Mutating an antibody against an Amycolatopsis nitroreductase family protein

The target is a nitroreductase family deazaflavin-dependent oxidoreductase from Amycolatopsis.

Target sequence: MIFLTTTGARTGKKHRVTLGALDIDGRLVVVASAMGSPKHPAWYHNLRHNPLVTVETEAETFEAEAVLPPDRDELFAAVVEREPGFADYQARTTRVLPVVELRRLDG

Starting antibody Fv, with heavy (HC) and light (LC) chains each numbered sequentially: VH: QVQLQESGPGLVAPSQSLSITCTVSGFSLTSYDVNWVRQPPGKGLEWLGMIKSRGKTSYNSALKSRLSISKDNSKSQVFLKMNSLHTDDTARYYCARADFFFMAYWGQGTTLTVSS VL: DIVLTQSPASLSASVGETVTITCRASGNVGESFAWYQQKQGKSPQLLVYSVDFLADGVPSRFSGSGSGTQYSLKINSLQPEDFGSYYCQHHEFRSVTFGGGTKLEIK

Modelled complex:
């Protein structure tokens, strides 16, 4: 579990949201599931506009670049293997749940 | 269908221990976190603690010294233990499945009365 | 520790009215915030999660809003079944906190 801070696309204001995060072969991955809601969460729209995000874990806080990986389907399958509940969220909606990779920026 | 059901002793004397079992169905305890919440008669909700899908626990800091949460994934059971009961521990005790701390599924709750 | 203060503690309103319940946090809680409904003698039910996402089966007359330290739940066109108690919730990495509750009574 992490807190992700994105920048509001229209307002420039910071938005801090709670997300489940998974390490899949060294890649930090989150899913814009909104628990199967029919609309994408605001944080997903925000990072599409400004991909610079802040990631908080229990151990550390760091800057990251949010990336929409081309291997989304393979990553989502790996997410479901680890956390089967994401299949339930996908089943509750017709939207394809976006998968986002958070790539740590080293200064 | 996701279901949770609490079972407990109903009546317990002060200074004794409480043990409540939450039996779940329709989901795996390896995929979801379970929380414990209590509600004294006529009062609000008080979070007691949680056990994560991977087994880590967290507790309400005010009650931590008296609480223990554990589970048996193969039996689909979560256990709440509370020691050194007081009459103020009289409440309805709920277990709830959480998705990222958002408790979408609750048991019916079980009433504990702490009385001599 | 974050303290959640709900207001009003109780509220009477007529069917068809619009009501707003507020929750003030003692510090910035971001989008780690939810609302629950509890009808008399029943278990709580998740109503709104992540500030403004409706839980499954929740009618669109409910809406959540807010940011930082100030959050609101709005019920448009109040119905007899909306009567009960409402609780706000905040969470961090290892803790969950509920507000003290607001009792909504039908006039």
């Amino acid at each position: 579990m992490i807190f992700l801070t994105t920048t509001g696309a229209r307002t420039g204001k910071k938005h801090r949201v709670t997300l489940g995060a998974l390490d899949i072969d060294g890649r930090l991955v989150v899913v814009a599931s909104a628990m199967g809601s029919p609309k994408h969460p605001a944080w997903y729209h925000n990072l599409r506009h400004n991909p610079l995000v802040t990631v908080e874990t229990e151990a550390e806080t760091f800057e990251a670049e949010a990336v929409l990986p081309p291997d989304r389907d393979e990553l989502f399958a790996a997410v479901v293997e680890r956390e089967p509940g994401f299949a339930d969220y996908q089943a509750r909606t017709t939207r394809v749940l976006p998968v986002v990779e958070l790539r740590r920026l080293d200064g | 269908q996701v279901q949770l059901q609490e079972s407990g002793p109903g009546l317990v004397a002060p200074s004794q221990s409480l043990s409540i079992t939450c039996t779940v169905s329709g989901f795996s305890l390896t995929s979801y976190d379970v929380n414990w919440v209590r509600q004294p008669p006529g009062k609000g909700l008080e979070w007691l603690g949680m056990i994560k899908s991977r087994g880590k626990t967290s507790y309400n800091s005010a009650l931590k010294s008296r609480l223990s949460i554990s589970k048996d994934n193969s039996k689909s059971q979560v256990f709440l233990k509370m020691n050194s009961l007081h009459t103020d521990d009289t409440a309805r005790y709920y277990c709830a499945r959480a998705d990222f701390f958002f408790m979408a599924y609750w048991g019916q709750g079980t009433t504990l009365t702490v009385s001599s | 520790d974050i303290v959640l203060t709900q207001s009003p503690a109780s509220l009477s309103a007529s069917v068809g009215e619009t009501v707003t319940i507020t929750c003030r946090a003692s510090g910035n809680v971001g989008e780690s915030f939810a609302w629950y409904q509890q009808k008399q003698g029943k278990s709580p039910q998740l109503l709104v999660y992540s500030v403004d996402f409706l839980a499954d089966g929740v009618p669109s007359r409910f809406s959540g809003s807010g940011s930082g330290t100030q959050y609101s739940l709005k019920i448009n066109s109040l119905q007899p079944e909306d009567f009960g108690s409402y609780y706000c919730q905040h969470h961090e990495f290892r803790s969950v906190t509920f507000g003290g509750g607001t009792k909504l009574e039908i006039k």

All structures and changes in binding described here are computed, not measured.

What happens when HC S53->T and LC E92->Y are made together? In the starting design, our initial template, HC S53 in CDR-H2 grazes target E83, while LC E92 in CDR-L3 packs on target F3 and forms a salt bridge with R16.

Prediction: The pair is severely damaging, and no reliable pose emerges. Losing the salt bridge may matter, but this variant cannot separate the mutations.

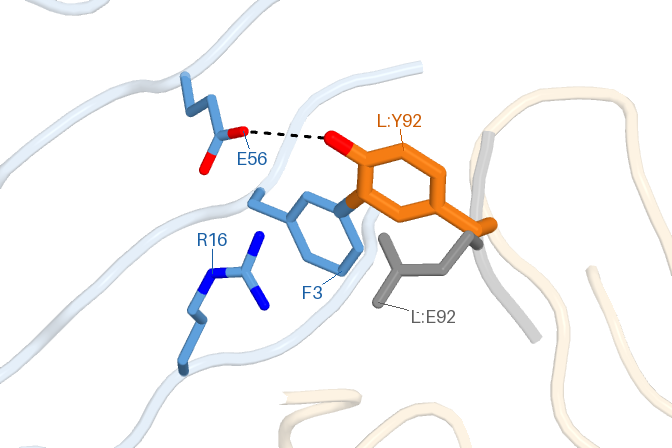
LC E92->Y near target F3, R16 and E56, with the old side chain gray, the new one orange and target residues blue. The close-ups each come from a single predicted structure, whose polar contacts are dashed; only those that persist from model to model count as bonds in the text.

What does HC S53->T do alone? It adds a methyl group to the serine that skims target E83.

Prediction: The mutation is tolerated, with little change in rank. Threonine hardly reaches E83 either. This points to LC E92->Y, alone or in combination, as the earlier problem. The template stays.

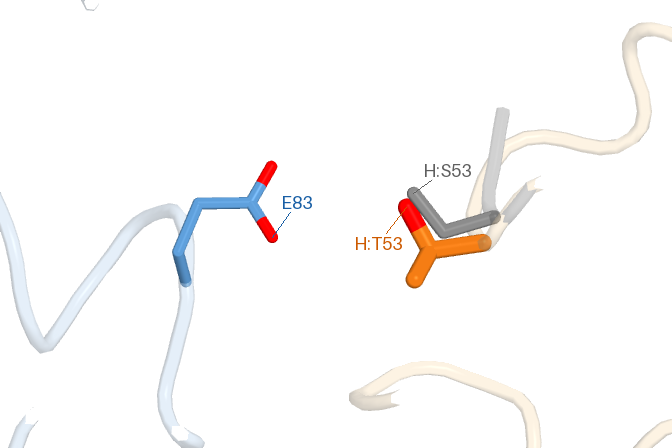
HC S53->T beside target E83.

How about HC F101->L? This CDR-H3 phenylalanine packs against target M1.

Prediction: The variant ranks far lower and cannot be placed on the target with confidence. The starting interface may depend on the ring's bulk, although without a pose that is a guess.

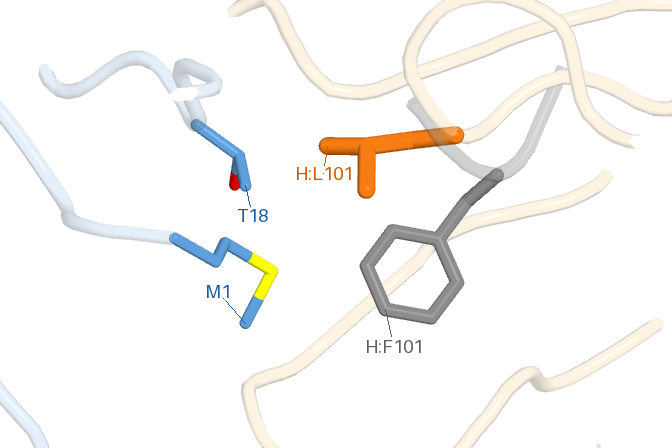
HC F101->L with target M1 and T18.

Does HC K56->R make a difference? The lysine, in CDR-H2, has no consistent contact with the target.

Prediction: Predicted affinity is essentially unchanged, and the template keeps its lysine. Arginine forms a salt bridge with target E58, while HC F100 loses its packing on target M35. A new charge pair does not guarantee a net gain.

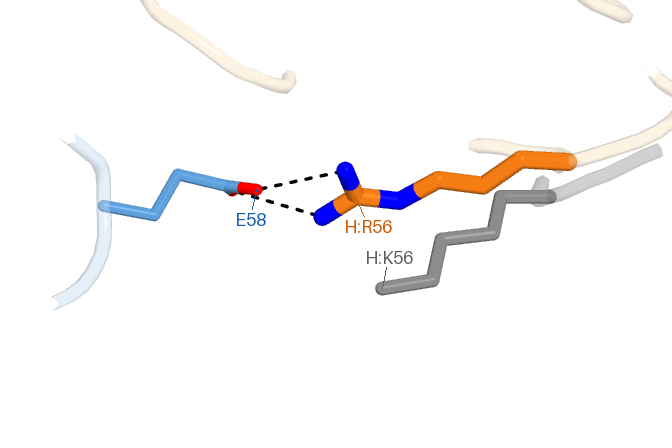
HC K56->R and target E58.

What follows from combining HC F100->D with LC E92->Y, R94->Y and S95->T? HC F100 in CDR-H3 packs on target G20, M35, F86 and Y89. In CDR-L3, LC E92 and R94 form salt bridges with target R16 and E58 respectively, and LC S95 makes no lasting contact.

Prediction: The set comes out ahead in the prediction and becomes the template. HC D100 hydrogen bonds to target S33 and the backbone of A34 and M35, while still packing on M35 and Y89. LC Y92 retains the packing on target F3 and hydrogen bonds to E56, LC Y94 lies against target M1, and LC T95 stays out of contact.

Aspartate is well suited to accepting hydrogen bonds from a loop backbone, and tyrosine offers both a ring and a hydroxyl, but no single mutation can take the credit. Notably, LC E92->Y was also part of the pair that lost its pose.

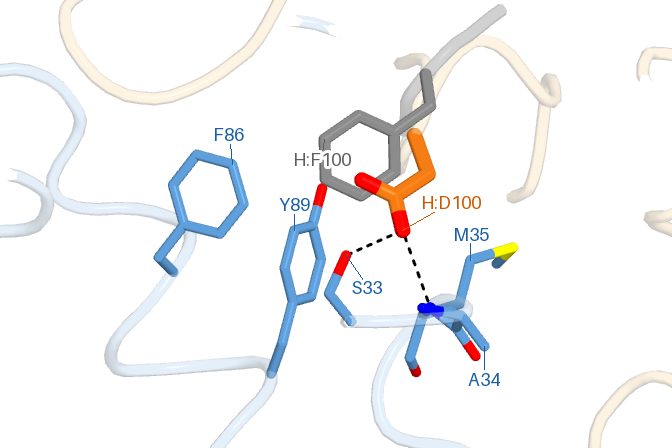
HC F100->D with target S33, A34, M35, F86 and Y89, the old binder laid onto the new pose.

What is the effect of HC A104->V with LC A55->L? The CDR-H3 alanine only brushes target M35, and the CDR-L2 alanine has no regular contact.

Prediction: The predicted effect is positive, and both are carried forward. HC V104 packs on target M35 and LC L55 just reaches it, though HC D100 gives up its bonds to the target's A34 and M35 backbone. The larger aliphatic groups probably enclose the greasy methionine more fully, but their separate contributions are unknown.

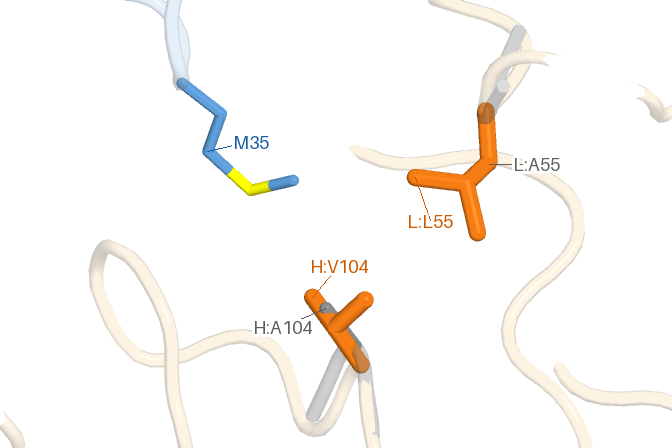
HC A104->V and LC A55->L around target M35.

How does HC S53->T fare on this template? The serine now hydrogen bonds to target E83.

Prediction: The variant ranks higher and becomes the template. Threonine keeps the same hydrogen bond, so the contacts do not explain the gain. Its branched side chain may steady a bond that was absent when this mutation made no difference.

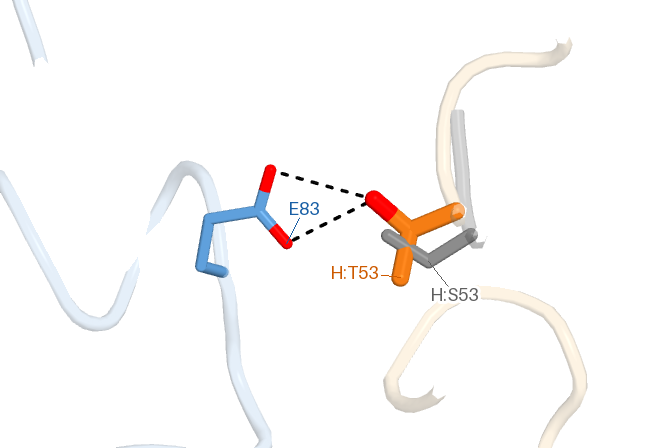
HC S53->T next to target E83.

What about LC F93->M? This CDR-L3 ring packs on target M1, I2, F3, E56, T57 and E58, and its backbone hydrogen bonds to T18.

Prediction: Predicted affinity decreases, so phenylalanine stays. Methionine still touches target M1, I2 and F3 but loses the E56 to E58 stretch and the T18 bond, and LC Y92 lets go of target E56. A broad, rigid ring seems to span this site better than a flexible chain.

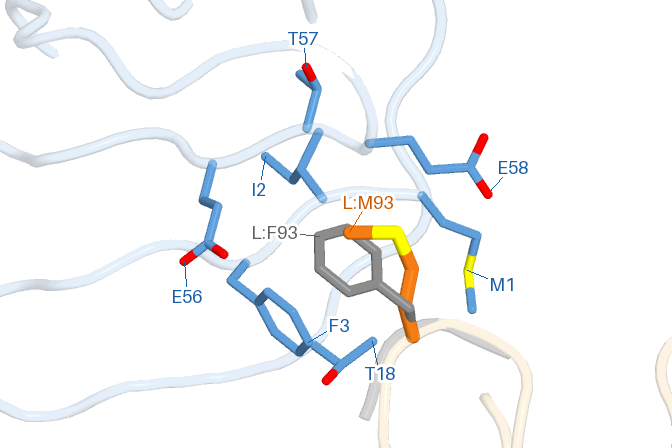
LC F93->M among target M1, I2, F3, T18, E56, T57 and E58.

Does LC N28->Q change the picture? The asparagine, in CDR-L1, rests against target R16.

Prediction: The change is tolerated without a benefit and is not kept. Glutamine makes no stable contact with the target, which suggests that the original one contributes little.

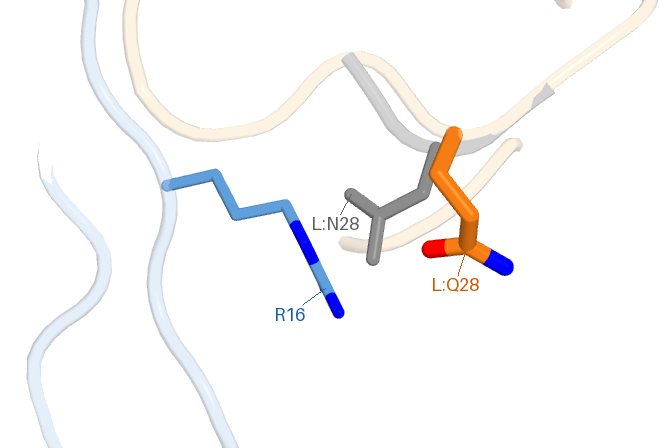
LC N28->Q near target R16.

What comes of LC S32->R? This CDR-L1 serine hydrogen bonds to the backbone of target T18.

Prediction: The variant falls far behind in the prediction. Arginine retains that bond and adds packing on T18, but LC E31 loses target W43 and LC Y92 loses target E56. A larger residue against this strand may push neighbouring contacts out of position.

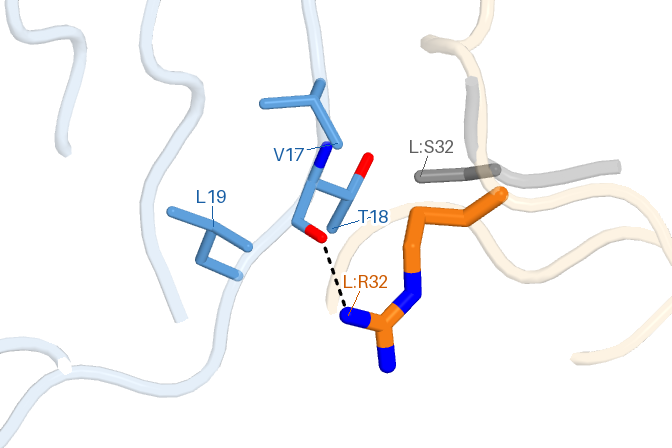
LC S32->R with target V17, T18 and L19.

What if LC Y92->E and Y94->R restore the starting residues? LC Y92 packs on target F3 and hydrogen bonds to E56, while LC Y94 packs on target M1 and E58.

Prediction: Predicted affinity decreases sharply, and the tyrosines remain. LC R94 regains its salt bridge with target E58 but leaves M1. LC E92 touches target F3 without bonding to E56 or recovering its bridge to R16. On this template, the tyrosines as a pair appear to suit the mixed greasy and acidic surface better than charges do.

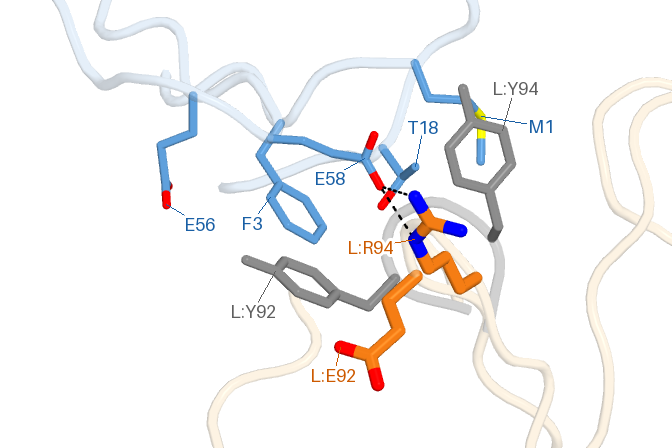
LC Y92->E and Y94->R with target M1, F3, T18, E56 and E58.

How do HC Y32->N and D100->S combine with LC F53->K and F93->G? HC Y32 in CDR-H1 packs on target G85, D88 and Y89 and hydrogen bonds to D88. HC D100 contacts target M35 and Y89. LC F53 in CDR-L2 lies on target S37 and K39, and LC F93 spans target M1 to F3 and E56 to E58.

Prediction: The combination is heavily damaging and yields no trustworthy pose. Stripping aromatic rings from several parts of the interface is a plausible cause, though the blame cannot be apportioned.

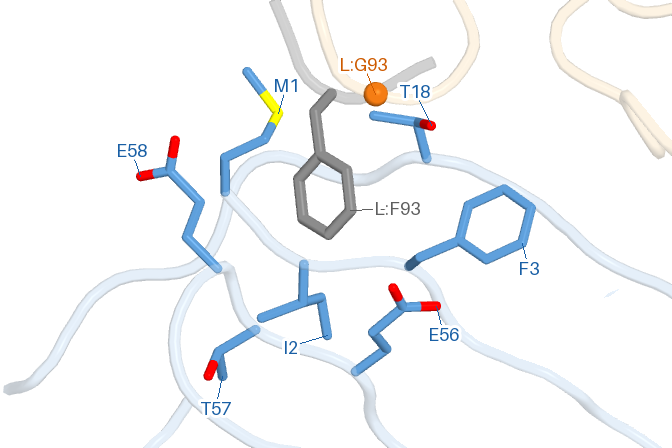
LC F93->G with target M1, I2, F3, T18 and E56 to E58, the variant laid onto the earlier design's pose.

What does LC F53->H do? It swaps one ring for another where the phenylalanine meets target S37 and K39.

Prediction: The predicted effect is strongly negative, so the template stands. Histidine makes only a glancing contact with target S37. Smaller and more polar, it is probably a poor substitute for a hydrophobic face against this loop.

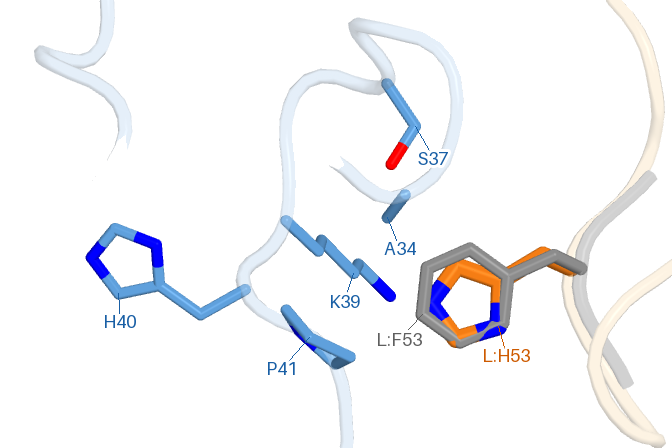
LC F53->H beside target A34, S37, K39, H40 and P41.

How does HC F101->L behave in the current setting? The phenylalanine now packs on target T18 as well as M1.

Prediction: Leucine is predicted to be advantageous and joins the template. It touches the same residues, while neighbouring HC D100 recovers its hydrogen bonds to target S33 and the backbone of A34 and M35. The smaller side chain may let that aspartate settle into place. The starting design had no aspartate there, which could explain why the same mutation cost it its pose.

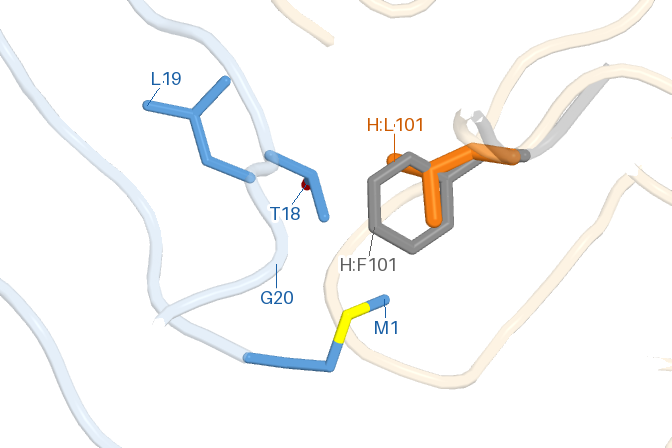
HC F101->L with target M1, T18, L19 and G20.

And HC L101->Y? The leucine sits against target M1 and T18.

Prediction: This variant ranks lower, and leucine is retained. Tyrosine keeps target M1, trades T18 for L19 and hydrogen bonds to the backbone of G20. Meanwhile, LC E31 loses target H15 and LC H91 loses target M1. With HC D100 next door, a ring here may disturb more than its new bond repays.

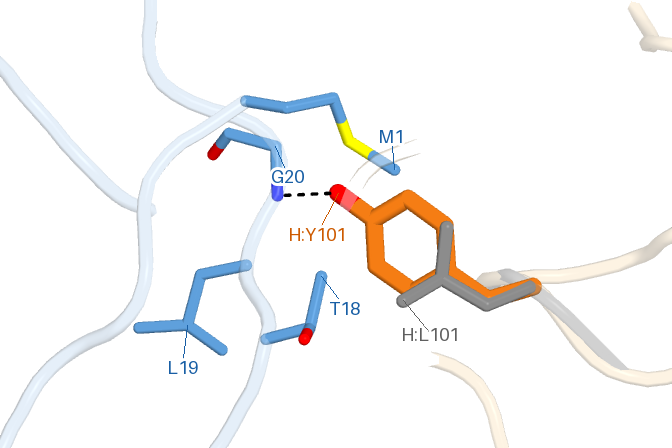
HC L101->Y with target M1, T18, L19 and G20.

What results from LC N28->D? On this template, the asparagine is only just within reach of target F3 and R16.

Prediction: The ranking hardly moves, and the template is unchanged. Aspartate forms a salt bridge with target R16, but at the edge of the interface, water probably competes well for both charges.

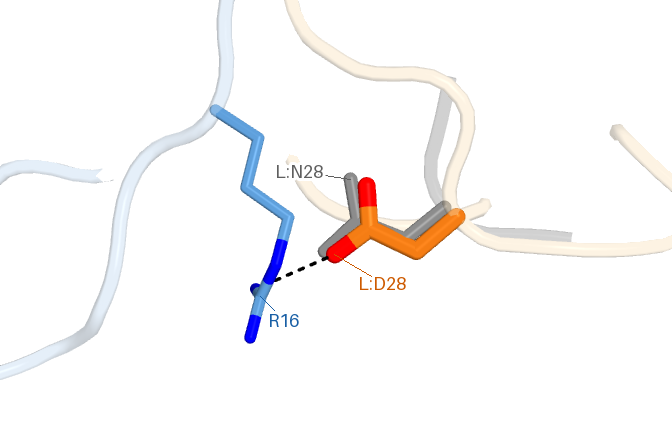
LC N28->D and target R16.

Where do HC R54->I and LC G30->W, S32->T and Y94->H lead together? HC R54 in CDR-H2 sits near the like-charged target R82. In CDR-L1, LC G30 grazes target R16 and V17, and LC S32 bonds to the target's T18 backbone. LC Y94 packs on target M1 and E58 and hydrogen bonds to the M1 backbone.

Prediction: The set ranks much lower and is dropped. HC I54 removes the like-charge pairing but makes no steady contact. LC W30 packs on target F3 and R16, LC T32 adds packing on target T18, and LC H94 hydrogen bonds to target E58 while losing the M1 backbone bond. These contacts do not clearly account for the drop. Crowding in CDR-L1 is one possibility, as with LC S32->R.

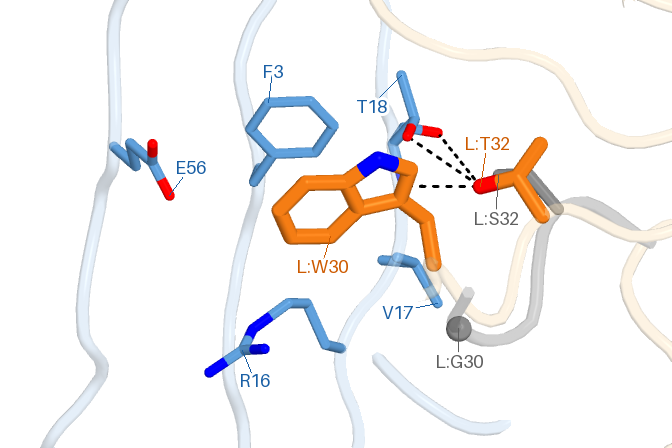
LC G30->W and S32->T with target F3, R16, V17, T18 and E56.

What happens with HC A98->L, D100->R and L101->M plus LC L55->Y? In CDR-H3, HC A98 skims target Y89, HC D100 hydrogen bonds to the target's S33 to M35 stretch, and HC L101 packs on target M1 and T18. LC L55 lightly touches target M35.

Prediction: Predicted affinity decreases steeply, and the template is retained. HC R100 packs on target M35, F86 and Y89 but makes none of the aspartate's hydrogen bonds. HC M101 trades target M1 for L19, HC L98 has no stable contact, and LC Y55 just brushes target R92. HC T53 also loses target E83. The missing hydrogen bonds are a likely contributor, though no mutation is isolated here.

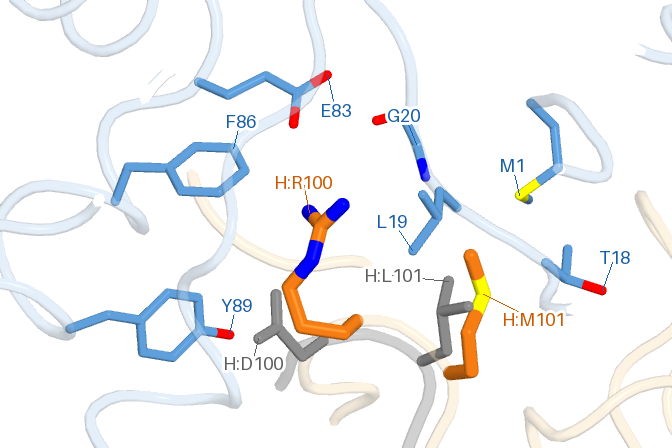
HC D100->R and L101->M with target M1, T18, L19, G20, E83, F86 and Y89.

The best design overall carries HC S53->T, F100->D, F101->L and A104->V, with LC A55->L, E92->Y, R94->Y and S95->T. It ranks far above the start in the prediction, and its modelled interface is confident.

Final sequence: VH: QVQLQESGPGLVAPSQSLSITCTVSGFSLTSYDVNWVRQPPGKGLEWLGMIKTRGKTSYNSALKSRLSISKDNSKSQVFLKMNSLHTDDTARYYCARADDLFMVYWGQGTTLTVSS VL: DIVLTQSPASLSASVGETVTITCRASGNVGESFAWYQQKQGKSPQLLVYSVDFLLDGVPSRFSGSGSGTQYSLKINSLQPEDFGSYYCQHHYFYTVTFGGGTKLEIK

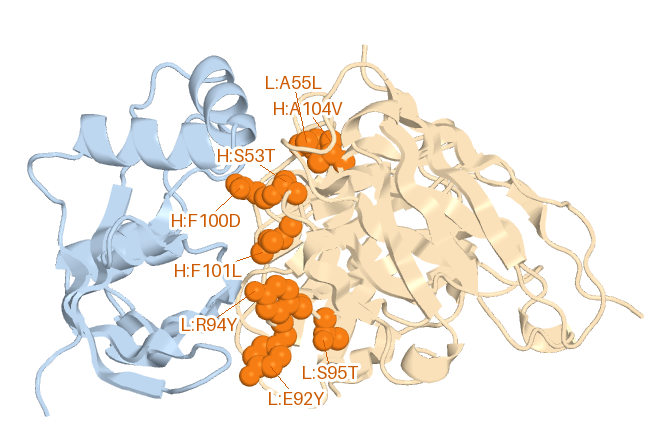
The whole final complex, with the target pale blue, the binder pale orange and side chains that differ from the start as orange spheres.

For this target, the predictions favor aromatic coverage of its N-terminal residues and the nearby E56 to E58 stretch, supplied by LC Y92, F93 and Y94. They also favor hydrophobic company for target M35, from HC V104 and LC Y49, and phenylalanine at LC 53 against the adjoining loop.

The preferred polar contacts come from short side chains: aspartate at HC 100 for target S33 to M35, threonine at HC 53 for target E83, and serine at LC 32 for the target's T18 backbone. Once that aspartate and the other mutations are present, leucine beats a ring at HC 101. HC Y32 holds the helix around target D88 and Y89, though it is never tested alone.

The predictions argue against enlarging LC 32, replacing the phenylalanines at LC 53 and 93, or returning both LC 92 and 94 to charged residues. Added salt bridges from HC 56 or LC 28 bring no predicted gain. Above all, they favor judging each mutation in its setting, since the same substitution can be damaging on one template and advantageous on another.